# Nanobody substitutions against a PTS EIIB type-2 domain-containing protein

The target is a PTS EIIB type-2 domain-containing protein from Bacilli.

Target sequence: MANNKKNILFVCATGIATSTVVAEKTMDFLHENGLDADYVQTNVASLPEYDKNDADLIVATTEVPYETGIPVIRALPLITGIGADKVLDDIKKEIEK

Starting nanobody, numbered sequentially along the chain: QVQLQESGGGLVQAGGSLRLSCTTSGFTSSIFAISWFRQAPGEEREFVGRIVLNRGRTRYADSVKGRFTISRDNAKNTFYLQMNSLKTEDTAVYYCAARLRGGSEPYWGQGTQVTVSS

Modelled complex:
Amino acid sequence: MANNKKNILFVCATGIATSTVVAEKTMDFLHENGLDADYVQTNVASLPEYDKNDADLIVATTEVPYETGIPVIRALPLITGIGADKVLDDIKKEIEK
Amino acid sequence: QVQLQESGGGLVQAGGSLRLSCTTSGFTSSIFAISWFRQAPGEEREFVGRIVLNRGRTRYADSVKGRFTISRDNAKNTFYLQMNSLKTEDTAVYYCAARLRGGSEPYWGQGTQVTVSS
């Protein structure tokens, strides 16, 4: 039977290095708070392959240009460092739902 | 090292059924999702269906919905595509693909030919 573990899509427009940084910071923060999630890294071109049955949260460093049915958190602050705490808190709230 | 192998393809008459298998090795505990795709000659690869493992939920392309079913045999690390009410339009090479947890690119099998004759 399905479990309650949340699925995150980490999305960037180009270069996997930025989605990797975002994924590492997110997962470190979740683990520090006693939480866990499954995830994959993907790009905007591949997003149409996914819908709300596939994932619970999109964490993106780029614009997501259409409706997926999946909540989107813009996570550029995790790369720049400015406003990172709020982004991490927002992610935590989505995973706790 | 990491491998997927499809099997069970063949020649079948329209209206018939086939079951394809996708046997995985080397990463069974790490799989996020298994997808089935197909490709007819001269066409782009087409999504057929997906199972997301931590949810057990499936999704199908409209063209196969109600006719195809994805299932899993955990004991053998094998995933199945049951294809019923086959049509000549279903003729293609069928591929399984695995996305691993934390991964960014899928791993692909070699494909298995399905030919539906009238």

All structures and binding effects described here are computed, not measured.

## CDR3 backbone pairing and the CDR2 contacts

G102H, in CDR3, is predicted to bind worse than the starting design, which remains the current lead. G102 forms a backbone-to-backbone hydrogen bond with Y39 in a target strand. Histidine may crowd this pairing, but the mutant cannot be placed reliably on the target, so its contacts are unknown.

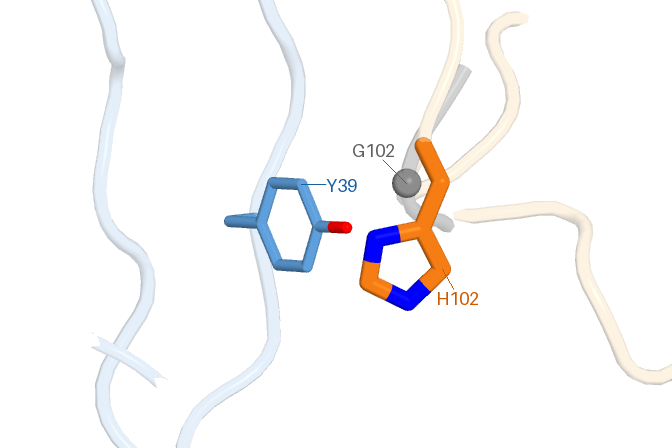
G102H overlaid on the lead's pose near target Y39, with the old residue gray, the new one orange and target residues blue. Throughout, dashed lines are the polar contacts of just the one model drawn; the text follows the consensus of the predictions, so the two can differ.

Together, N54I and R57L in CDR2 weaken the modelled interaction. In the lead, N54 hydrogen-bonds to target N7, D38 and the K5 backbone, while R57 rests against and hydrogen-bonds to target N53. Aliphatic side chains cannot make such bonds, though the mutant's pose is uncertain and neither substitution can be blamed alone.

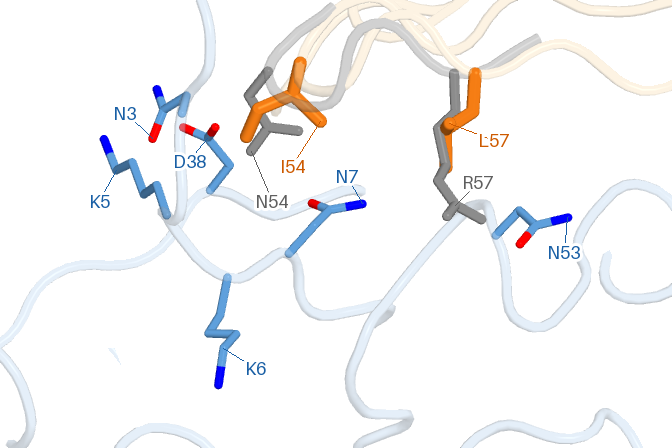
N54I and R57L with target K5, N7, D38 and N53.

The mutant carrying N54F and G56E is also predicted to bind worse. It replaces the hydrogen-bonding amide at 54 with an aromatic ring and adds a charge at CDR2 position 56, which had no stable target contact. Ring bulk or repulsion from the acidic target surface could contribute, but no dependable pose distinguishes them.

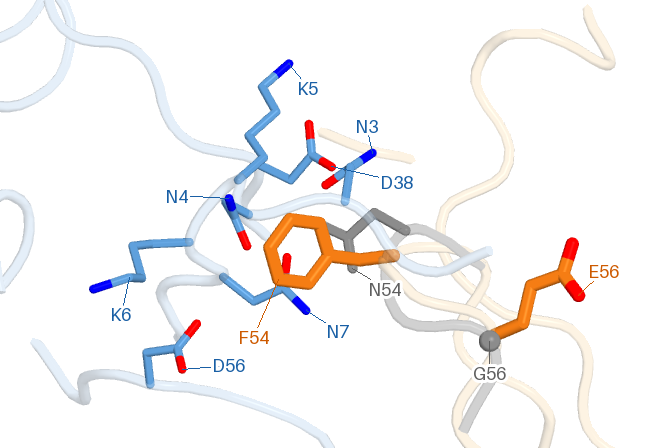
N54F and G56E overlaid on the lead's pose near target K5, N7, D38 and D56.

G102V is predicted to be damaging, and it leaves the binding geometry unresolved. Since both valine and histidine fare worse, pairing with target Y39 may depend on glycine's small size or backbone freedom.

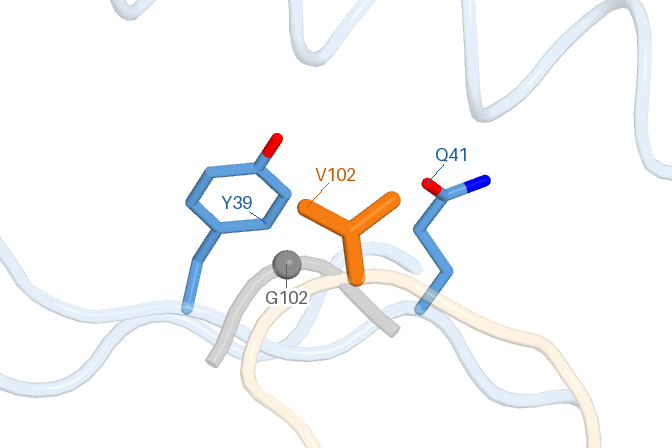
G102V overlaid on the lead's pose beside target Y39 and Q41.

With R59K in CDR2, the modelled interaction gets weaker. R59 forms salt bridges with target D51 and D54 and a hydrogen bond to the target E49 backbone. The mutant has no reliable pose, but charge alone appears insufficient: lysine's single amine probably cannot reach as many partners as arginine's broad guanidinium group.

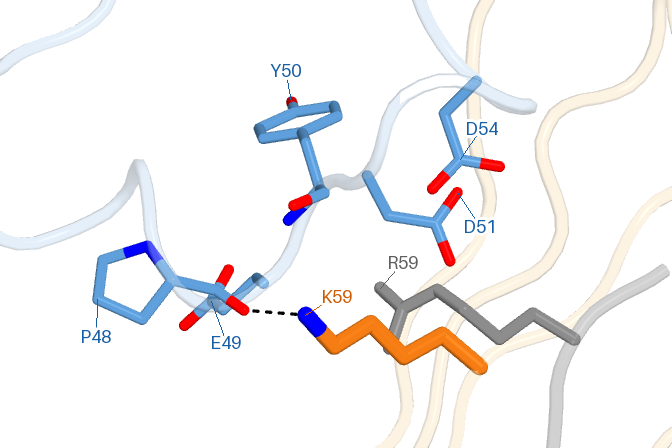
R59K with target E49, D51 and D54.

Combining V52A and N54T in CDR2 gives a mutant predicted to bind worse. V52 sits against target D54, and alanine offers less surface for that contact. Threonine stays polar but lacks the amide of N54. The new contacts are uncertain, and the two effects cannot be separated.

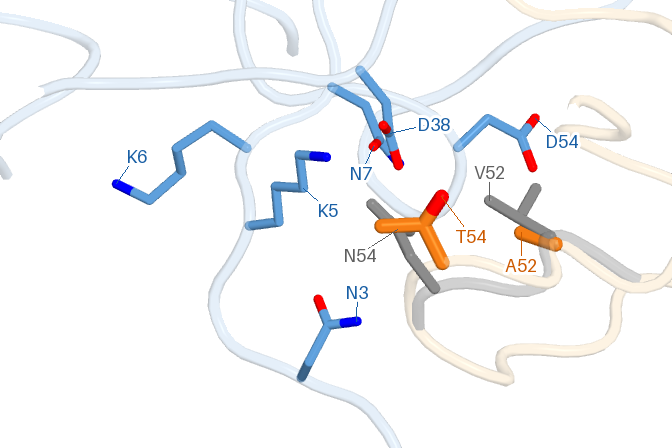
V52A and N54T overlaid on the lead's pose near target K5, N7, D38 and D54.

## Contacts along the target strands and adjoining loops

F32L in CDR1, paired with R50I in CDR2, is predicted to be damaging. The F32 ring lies across target N7, D38 and V40, while R50 forms salt bridges with target E49 and D54 and hydrogen-bonds to the E49 backbone. Losing the ring, the charge or both could explain the result, although the mutant's placement is unclear.

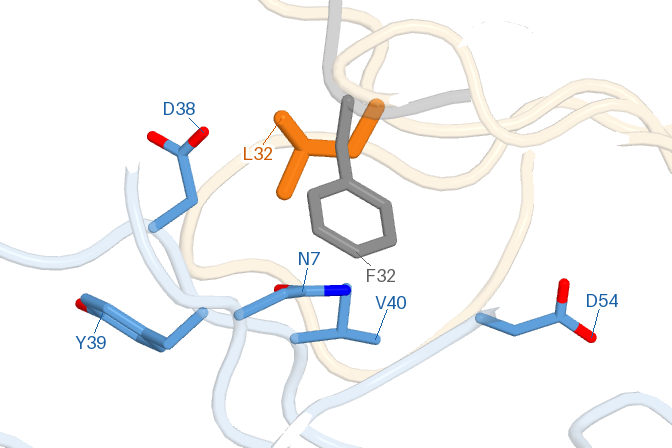
F32L with target N7, D38, Y39, V40 and D54.

N54G alone makes the modelled interaction weaker. No trustworthy pose emerges, but the substitution removes the amide from a residue that bonds to target K5, N7 and D38, suggesting that this side chain matters in its own right.

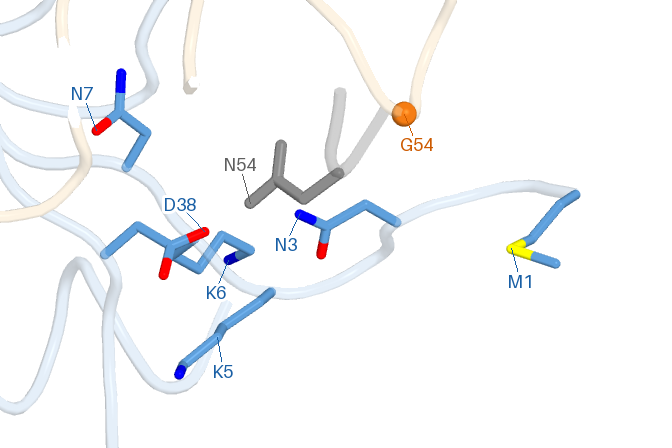
N54G with target K5, K6, N7 and D38.

The CDR3 mutant G103Q is predicted to bind worse. G103 continues the strand pairing through a backbone hydrogen bond with target Q41. Glutamine may disfavor the required loop shape, though the modelled complex is too uncertain to show this.

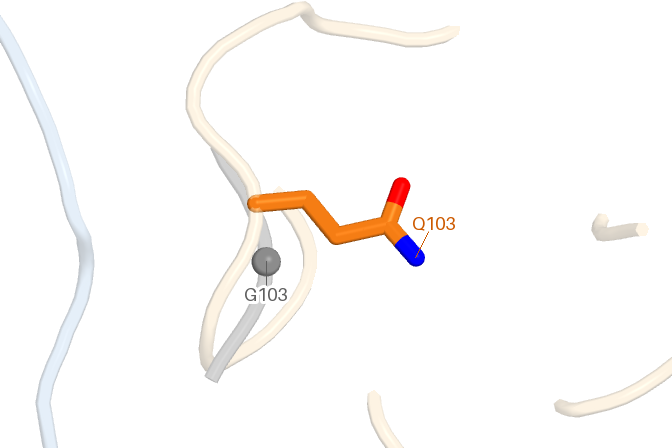
G103Q, with no target residue close enough to be drawn.

For N54A, the prediction is again weaker binding, without a well-defined pose. Alanine is small and less flexible than glycine, so neither bulk nor added flexibility accounts for all the position 54 mutants. Loss of the amide near target K5 and N7 is a plausible shared cause. The starting design is still the current lead.

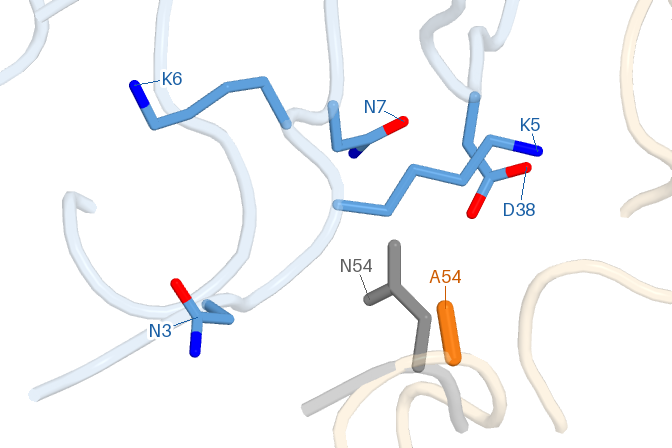
N54A with target K5, K6, N7 and D38.

R101N in CDR3 is predicted to be advantageous, and this mutant becomes the current lead. Arginine's salt bridge with target D38 gives way to a hydrogen bond, while asparagine keeps the packing there and adds a hydrogen bond to the target Y39 backbone. Elsewhere, binder F32 gains contact with target Y39, and binder R55 bonds to the target N53 backbone. A short amide seems to fit this strand better than a long, charged side chain.

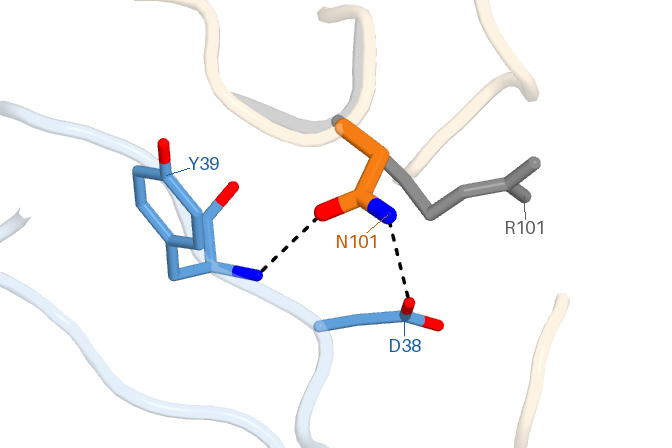
R101N beside target D38 and Y39.

Adding R55G in CDR2 strengthens the modelled interaction, and it joins R101N in the current lead. R55 had a salt bridge with target D56 and hydrogen bonds to the backbones of target K52 and N53, whereas glycine makes no persistent contact. However, binder N54 gains packing and a backbone hydrogen bond with target N7 while losing its bond to D38, and binder R57 settles against target N53. Glycine may let the loop seat its neighbors more favorably.

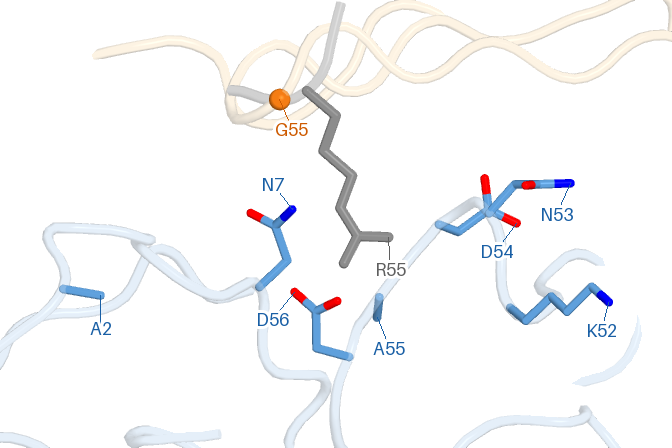
R55G with target N7, K52, N53 and D56.

V52S is predicted to bind far worse than this lead and is not retained. Valine's packing against target D54 is replaced by glancing contacts with target N7, N53 and D54, and binder N54 loses its backbone hydrogen bond to N7. Valine's nonpolar bulk probably supports the CDR2 loop, even among polar neighbors.

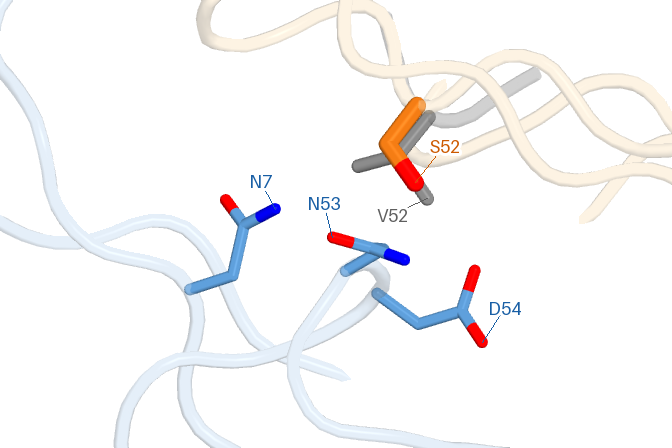
V52S with target N7, N53 and D54.

## The CDR3 flanks and neighboring CDR1

P106D in CDR3 is predicted to be tolerated, with essentially no change, so the lead stays as it is. Neither residue contacts the target consistently. Binder R99 trades its hydrogen bond to target Y50 for contact with V40 and a bond to the Q41 backbone, changes that may offset each other.

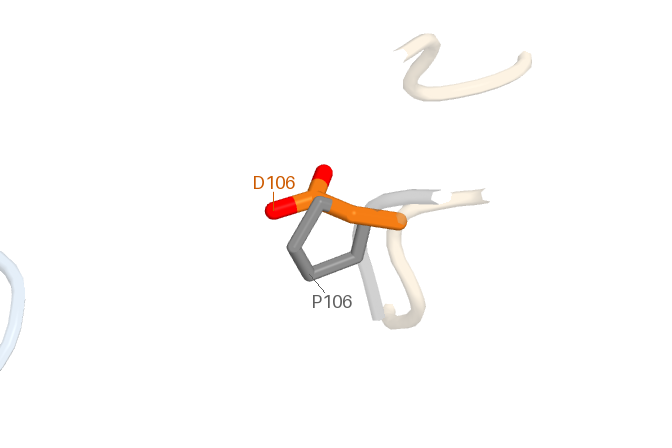
P106D, with no target residue near enough to appear.

L100N, also in CDR3, leaves the modelled interaction about as strong as before and is not carried forward. Both leucine and asparagine only graze target Y39 and V40, which may explain why polarity matters little here. Binder R99 gains contact with target V40 without evident benefit.

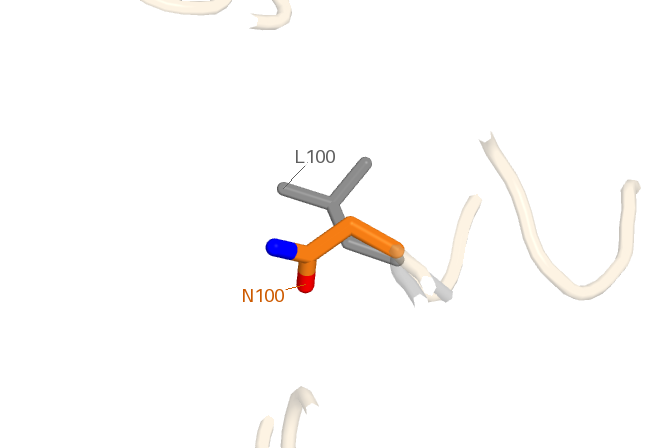
L100N, with no target residue within drawing range.

With A33Y in CDR1 and R99M in CDR3, the modelled interaction gets much stronger, and both enter the lead. A33 had no stable contact, whereas tyrosine packs against target Y50. M99 rests on target V40, giving up arginine's salt bridge to target E49 and hydrogen bond to Y50. Binder R50 also loses its salt bridge to E49. Aromatic and nonpolar packing appears to outweigh these polar losses, but neither substitution is tested alone.

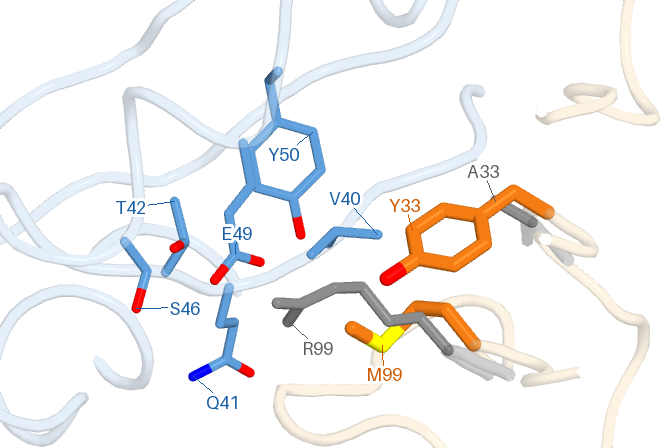
A33Y and R99M with target V40, Q41, E49 and Y50.

## The complete interface

The best design overall carries A33Y, R55G, R99M and R101N and is predicted to bind far better than the starting nanobody, with a confidently modelled interface.

Final sequence: QVQLQESGGGLVQAGGSLRLSCTTSGFTSSIFYISWFRQAPGEEREFVGRIVLNGGRTRYADSVKGRFTISRDNAKNTFYLQMNSLKTEDTAVYYCAAMLNGGSEPYWGQGTQVTVSS

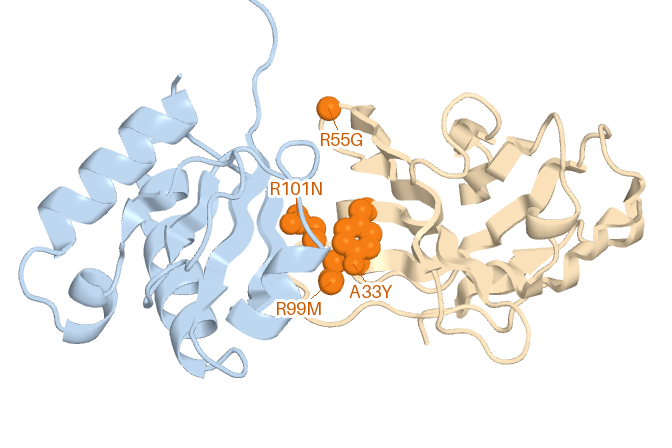
The final complex, with the target pale blue, the binder pale orange and side chains that differ from the start as orange spheres.

Along the target strand from D38 to Q41, the predictions favor close pairing with CDR3: glycines at binder positions 102 and 103 for backbone hydrogen bonds, and a short amide at 101. Around target V40 and Y50, they favor aromatic and nonpolar packing, supplied by binder F32 and the combination of Y33 and M99.

The target's acidic loop is met by arginines, with binder R50 pairing with D54, R59 with D51 and D54, and R57 with D56 in the final model. Of these, only R59 is tested alone, and lysine does not replace it. CDR2 also does best with valine at 52, asparagine at 54 facing target K5 and N7, and glycine at 55. Binder positions 100 and 106 tolerate the polar replacements tried.

The predictions argue against adding side chains at binder 102 or 103, replacing the amide at 54, or making 52 small and polar. They also caution against preserving every salt bridge, since each predicted improvement gives up at least one while gaining packing or hydrogen bonds.